User: Which surface of the anti-sigma F factor antagonist does this nanobody cover?

Target: MALQLEKRDRSLIAFIDGELDHHCAASIRETLDSAYQQAQIKNLILDFSKLTFMDSSGIGVIIGRYKMVQAGKGKMLITGISANVLRLLTLSGIHKIIPIVNNVETALKTV

Starting nanobody: DVQLQASGGGSVQAGGSLRLSCVASQNNIGNMLLGWYRQVPGSQRERVALIISEYTFYAGSVEGRFTISRDNAKNSIYLQMNNLKPEDSAVYYCRAFDVRDYWGQGTQVTVSS

Predicted structure:
């Protein structure tokens, strides 16, 4: 699992490569929270284009970050989703509260 | 391969309580999404309750009356159903899923007026 972060304007963009699961959830949570709480960040974009697996802990990270972003009155979006991950987010109901768009450029136009 | 065994259904008067149990055959559901669903003949299965990590979610029709929980030591998922109504009569199915998807065989709940 690899996590790459970019800042563009007031948006933090996180590229997650590999698996978002119980083995890495705490580390990813800590890294995202630290980066998001730096000055002037309002929005969060998660890019899943290289994500290969996710479990309940991974979705928990997503939910917790959604609540954090909502508390700061920012916007959160998910991009680059595969069919398997989309199915899981759809079954969990996350797709109803977090917009899913095709890519980071589209997400940046939406924030 | 995980097998889910649902139990605890039965007949109860309106206003009563039941506790459904679902035991997994293997100790590997702890990191999955866990849920209870119900179905009446002629309808689609509807989600009743869901656990995702530390978060729980409920259908509006059961919120405040039903509680989903888990016991990792017993590899089990529970649904405590209080203040039951005739409209809660259905077959209840437990589910454990991520990219894999496992269903229990169902347990009948019948609530009489």
């Amino acid at each position: 699992m690899a996590l790459q972060l970019e800042k563009r304007d007031r948006s933090l963009i996180a590229f997650i490569d590999g698996e978002l699961d119980h083995h890495c959830a705490a580390s990813i949570r800590e890294t995202l929270d630290s980066a998001y709480q730096q000055a002037q960040i309002k929005n969060l974009i998660l890019d899943f284009s290289k994500l290969t697996f996710m479990d309940s802990s991974g979705i928990g990270v997503i939910i917790g970050r959604y609540k954090m972003v909502q508390a700061g009155k920012g916007k959160m979006l998910i991009t680059g989703i595969s069919a398997n991950v989309l199915r899981l987010l759809t079954l969990s109901g996350i797709h109803k509260i977090i917009p899913i768009v095709n890519n980071v450029e589209t997400a940046l136009k939406t924030v | 391969d995980v097998q889910l065994q649902a139990s605890g259904g039965g007949s109860v008067q309106a206003g009563g309580s039941l506790r459904l149990s679902c035991v997994a055959s293997q100790n590997n559901i702890g990191n999955m999404l866990l849920g209870w669903y119900r179905q009446v003949p002629g309808s689609q299965r509807e989600r009743v309750a869901l656990i995702i990590s530390e978060y729980t979610f409920y259908a509006g029709s059961v919120e405040g009356r039903f509680t989903i929980s888990r016991d990792n030591a017993k590899n089990s998922i529970y649904l405590q159903m209080n203040n039951l109504k005739p409209e809660d009569s259905a077959v209840y199915y437990c589910r454990a899923f991520d990219v894999r998807d496992y269903w229990g065989q169902g347990t009948q709940v019948t609530v009489s007026s």

Reply: It covers a largely hydrophobic helical patch containing target I59, I63, L88 and L91, with target S56, K67, R87 and loop residues H22, F53 and D55 around it. CDR1 sits by target H22 and S56, CDR2 along target I59 to K67, and CDR3 against target F53 and R87 to L91. Numbering is sequential along each chain, not an antibody scheme. All structures and outcomes here are computed predictions, not measurements.

User: What does F97P/V99I do in CDR3?

Reply: It ranks far worse than the start, which remains the parent sequence. Binder F97 originally rests on target L88 and L91, and binder V99 on target F53. The variant has no reliable pose. Proline may cost aromatic packing and distort the loop, but the two substitutions cannot be separated.

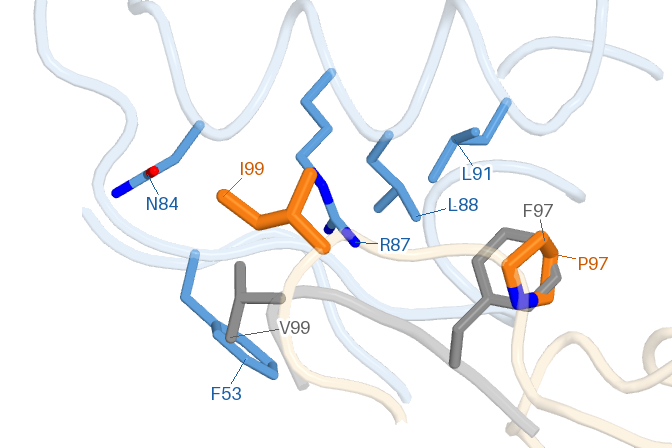
F97P/V99I is overlaid on the parent's pose, with old side chains gray, new ones orange, and target F53, N84, R87, L88 and L91 blue. Throughout, dashed lines are the polar contacts of just the one model drawn; some don't hold up in repeat predictions, and the text doesn't count them.

User: And D101E?

Reply: This is predicted to weaken binding greatly. In CDR3, D101 forms a salt bridge with target R87. Glutamate keeps the charge but adds length, so geometry may matter, though the variant cannot be placed with confidence.

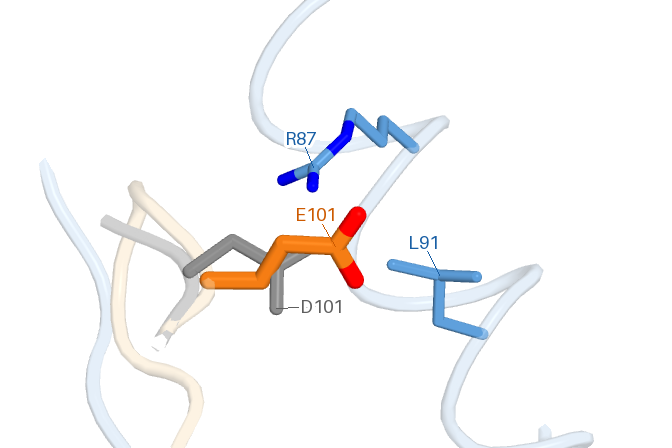
D101E is overlaid on the parent's pose beside target R87 and L91.

User: How does N31H/D98N fare?

Reply: It ranks better and becomes the parent sequence. In CDR1, histidine loses asparagine's hydrogen bond to target H22 but still lies against it, reaches target D55, and adds a second hydrogen bond involving backbone with target S56. Binder S53 loses its bond to that serine. In CDR3, N98 gives up a backbone hydrogen bond to target R87 and only grazes target F53 and L88. Either substitution could supply the gain.

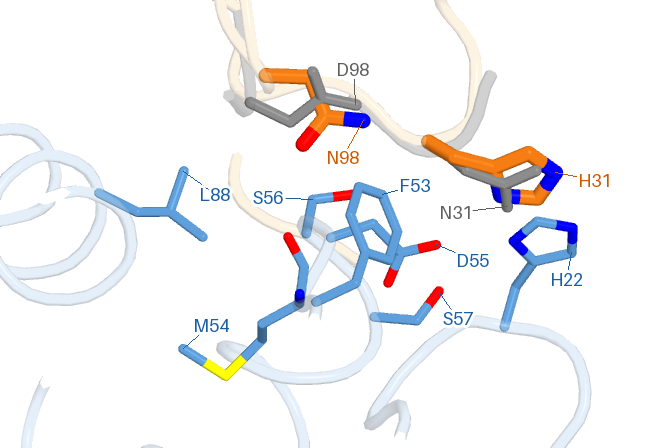
N31H/D98N is shown with target H22, F53, D55, S56 and L88.

User: What about M32Y/L33F in CDR1?

Reply: The pair is predicted to be harmful. Binder position 32 just brushes target S56 either way. Binder L33 contacts target S56, I59, L88, L91 and S92, while phenylalanine trades the last for target D55. Binder L50 and R95 also lose packing, suggesting that added bulk shifts the fit.

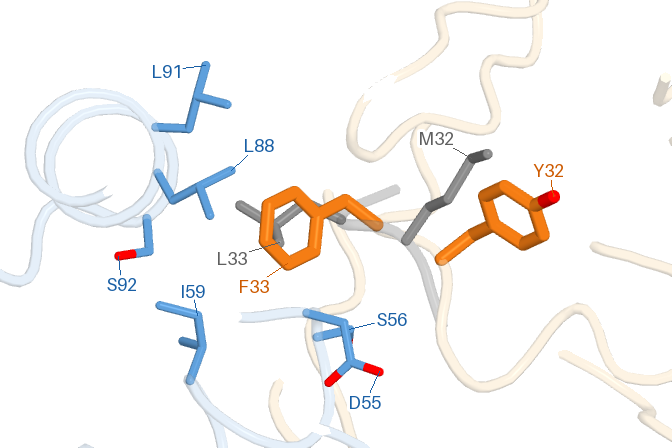
M32Y/L33F is shown with target D55, S56, I59, L88, L91 and S92.

User: And M32S/L50E?

Reply: It ranks far worse, with no dependable pose. Binder M32 hardly meets the target, whereas L50 in CDR2 leans on target S92. A charge beside the hydrophobic patch could be costly, although M32S may contribute.

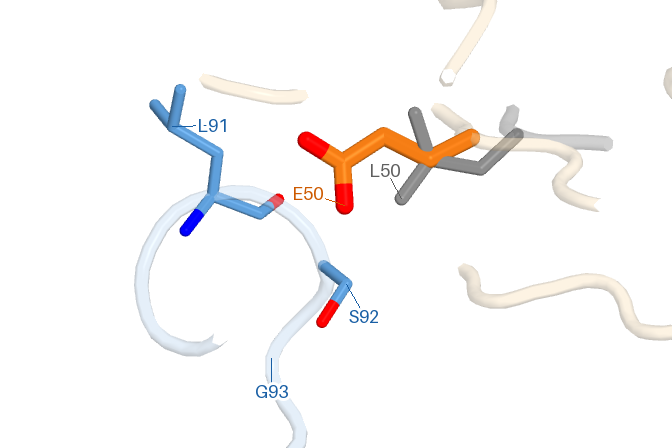
L50E appears beside target L91, S92 and G93.

User: What happens with Y55R/V99L?

Reply: Binding is predicted to weaken sharply. In the parent sequence, Y55 of CDR2 lies across target G60, I63 and K67, and binder V99 meets target F53. The new contacts are uncertain. Arginine removes a ring and could bring positive charge near the target lysine, but its effect is not isolated.

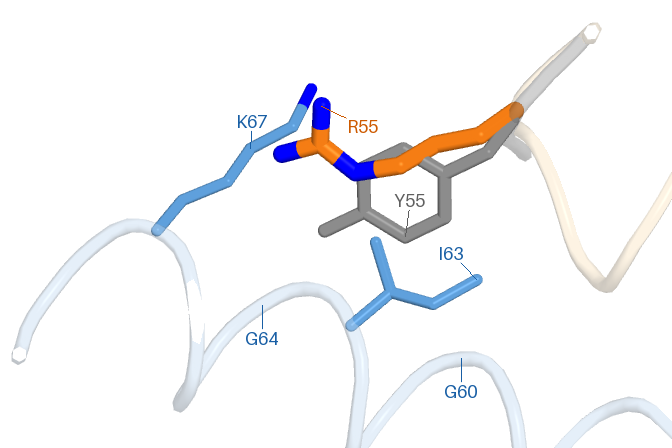
Y55R is overlaid on the parent's pose near target G60, I63, G64 and K67.

User: And F57Y/V99P?

Reply: This variant ranks far worse and has no trustworthy placement. F57 in CDR2 normally touches target I63, and binder V99 touches target F53. An extra hydroxyl at a nonpolar contact, a proline constraining CDR3, or both might be responsible.

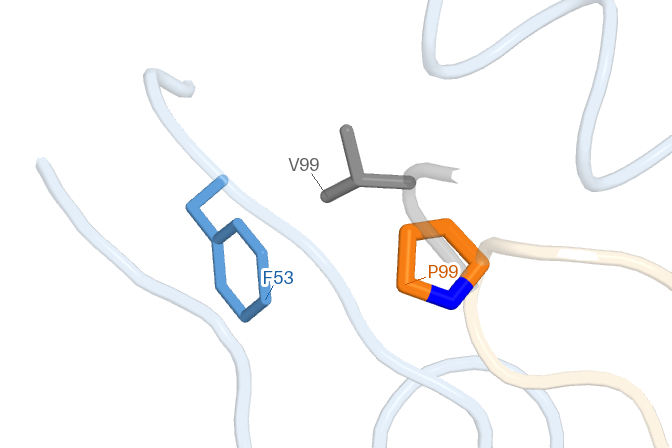
V99P appears beside target F53.

User: How about H31N/Y55D?

Reply: It is predicted to be very harmful, and its pose is unresolved. It removes the histidine lying on target H22 and D55 and the tyrosine covering target G60, I63 and K67. Aspartate might complement that lysine, but probably cannot replace a ring's packing.

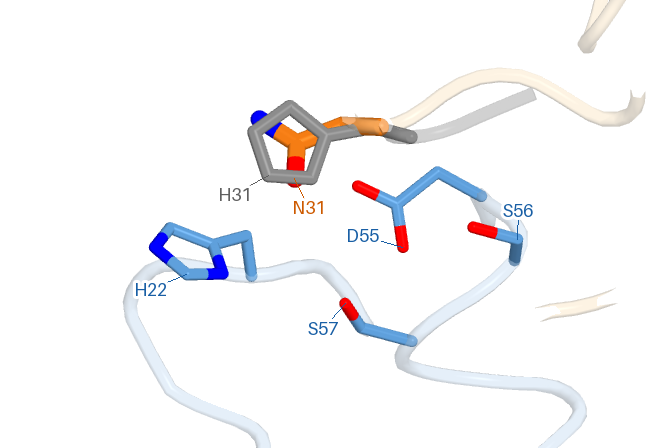
H31N is shown with target H22, D55, S56 and S57.

User: What does M32T/F57Y do?

Reply: It ranks far worse, leaving no reliable contacts to read. Both variants containing F57Y fare badly, which casts suspicion on a hydroxyl near target I63. Still, binder M32 could support its loop despite scarcely touching the target.

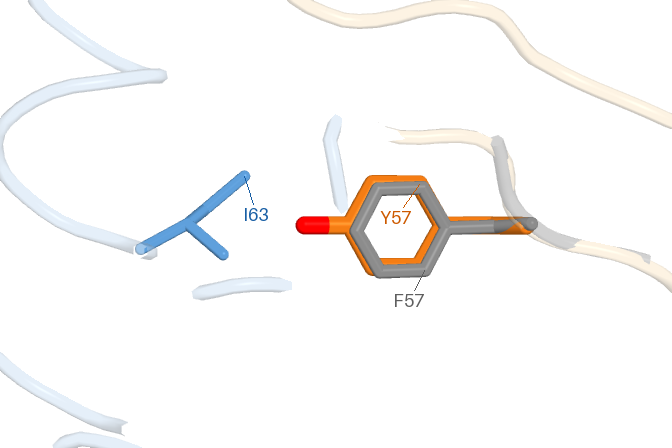
F57Y is overlaid on the parent's pose beside target I63.

User: And H31N/L33A?

Reply: The pair is predicted to weaken binding greatly, with no convincing pose. Besides losing the histidine at target H22, it shortens a leucine that reaches target I59, L88 and L91, plausibly leaving a hydrophobic gap.

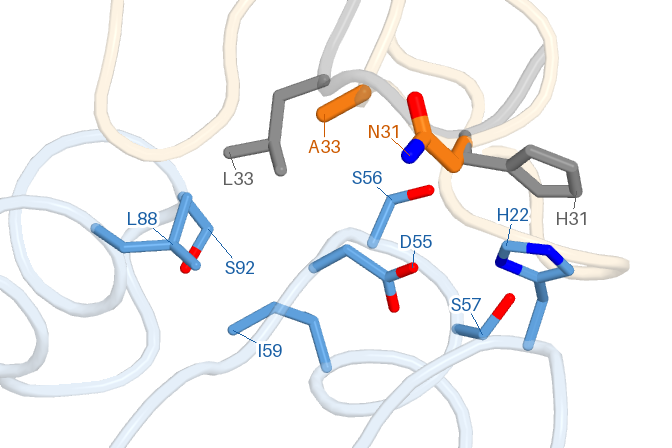
H31N/L33A is shown with target H22, D55, S56, I59, L88 and S92.

User: What about G30S/R100N?

Reply: This is predicted to be helpful, and both substitutions join the parent sequence. Position 30 in CDR1 only skims target S56 before and after, and position 100 in CDR3 has no consistent target contact. The contacts do not explain the gain.

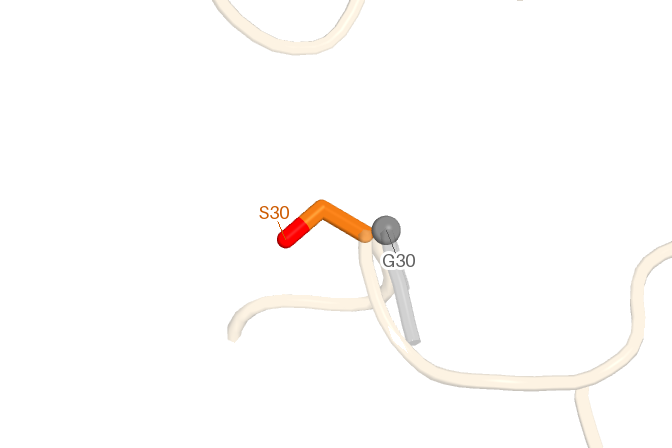
G30S is shown with no target residue close enough to draw.

User: How does H31Q compare?

Reply: It ranks far worse. Glutamine keeps the packing against target H22 and the hydrogen bonds with target S56, and adds contact with target D55. Histidine's ring shape may matter, but the contacts reveal no clear cause.

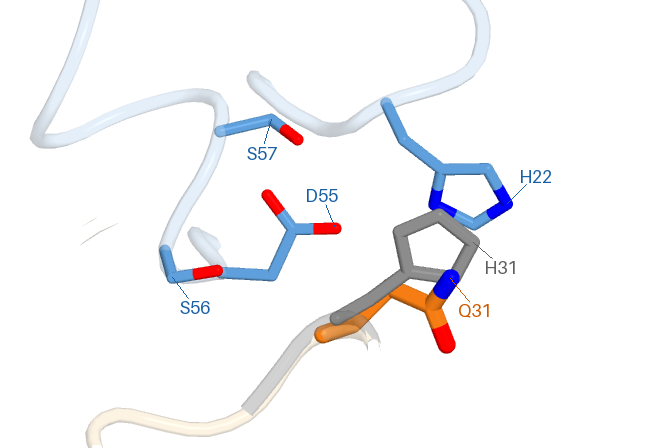
H31Q appears among target H22, D55, S56 and S57.

User: And N98R?

Reply: The substitution is predicted to be harmful. In the current parent sequence, binder N98 rests against target F53 and D55 and has a backbone hydrogen bond to target R87. Arginine keeps the packing but loses that bond, which may outweigh the contacts gained by binder H31, L33 and F97.

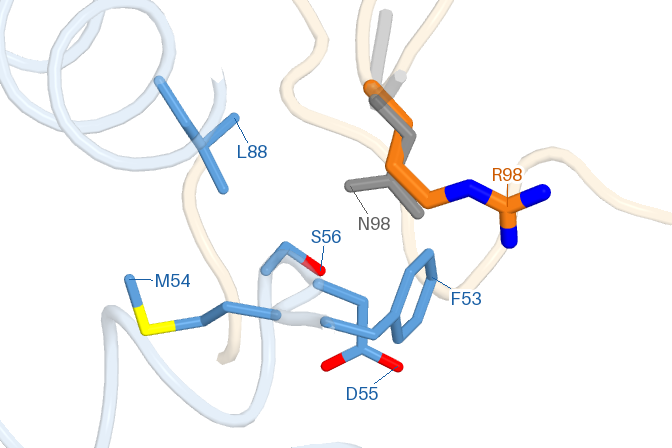
N98R is shown with target F53, M54, D55, S56 and L88.

User: What does H31N/L33A do in this parent sequence?

Reply: Again it ranks far worse. Asparagine contacts target D55 instead of target H22, while alanine loses target I59 and scarcely reaches target S56. Some contacts form elsewhere, but binder N98 loses its bond to target R87 and binder V99 leaves target F53, suggesting that the disturbance spreads to CDR3.

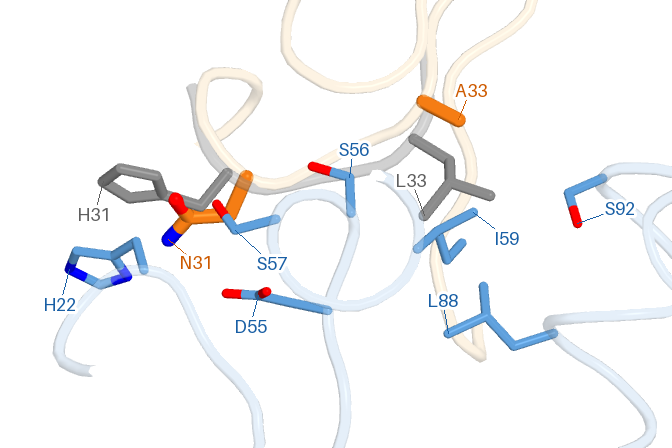
H31N/L33A appears with target H22, D55, S56, I59, L88 and S92.

User: And L33F alone?

Reply: It is predicted to weaken binding. Phenylalanine keeps target S56 and I59 and adds target D55 and L88, but the salt bridge from binder D101 to target R87 disappears. The larger ring may gain local packing at the expense of the wider fit.

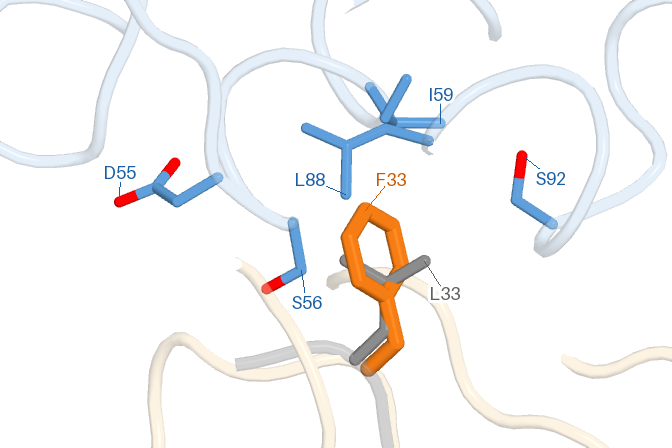
L33F is shown with target D55, S56, I59, L88 and S92.

User: What about S30D?

Reply: It is predicted to be harmless, ranking about the same, so the parent sequence keeps serine. Either side chain only grazes target S56, and binder H31 gains contact with target D55. This peripheral position seems to tolerate a negative charge.

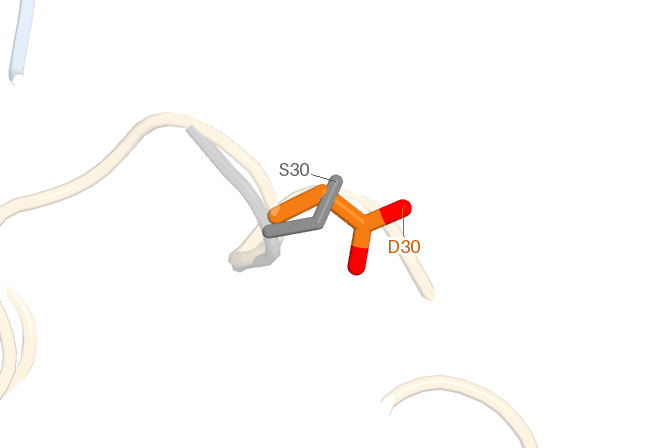
S30D is shown with no target residue near enough to draw.

User: And V99F?

Reply: This is predicted to strengthen binding and is carried forward. Valine touches only target F53, whereas phenylalanine also reaches target N84, V85 and L88, apparently bridging loop and helix with its ring. Binder S53 regains its hydrogen bond to target S56, while binder H31 loses one and binder L33 and L50 shed some packing.

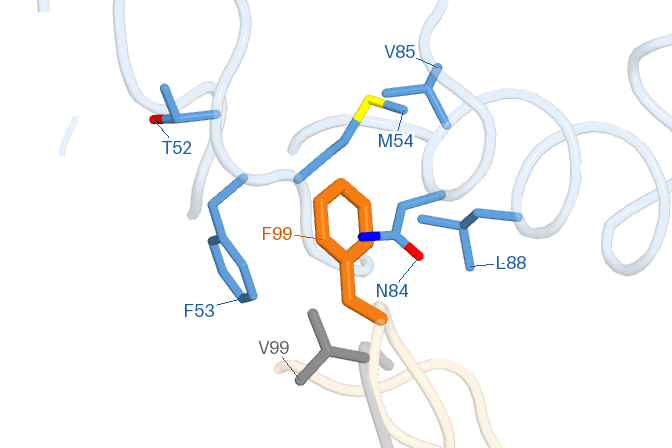
V99F is shown with target T52, F53, M54, N84, V85 and L88.

User: Which design is best overall, and what does this target want?

Reply: The best carries G30S/N31H/D98N/V99F/R100N. It ranks far better than the start and has a confidently predicted interface.

Final nanobody: DVQLQASGGGSVQAGGSLRLSCVASQNNISHMLLGWYRQVPGSQRERVALIISEYTFYAGSVEGRFTISRDNAKNSIYLQMNNLKPEDSAVYYCRAFNFNDYWGQGTQVTVSS

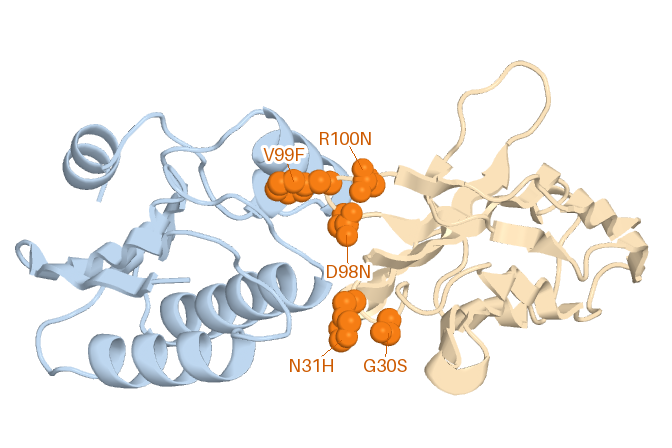
The whole complex shows the target in pale blue and the binder in pale orange, with side chains that differ from the start as orange spheres.

The predictions favor hydrophobic coverage of the helices: binder F99 between target F53 and L88, binder F97 on target L88 and L91, and binder I52, Y55 and F57 around target I63. Of these, only F99 is supported by a single substitution, and I52 is never varied. They also favor histidine at binder 31 against target H22 and S56, a medium-sized leucine at binder 33, and aspartate at binder 101 paired with target R87.

In the binder, they disfavor glutamine at 31, phenylalanine at 33, arginine at 98 and glutamate at 101. Paired substitutions also suggest avoiding proline at 97 or 99, charge at 50 or 55, tyrosine at 57 and alanine at 33. Extra bulk appears useful where it reaches more hydrophobic surface while preserving the salt bridge to target R87.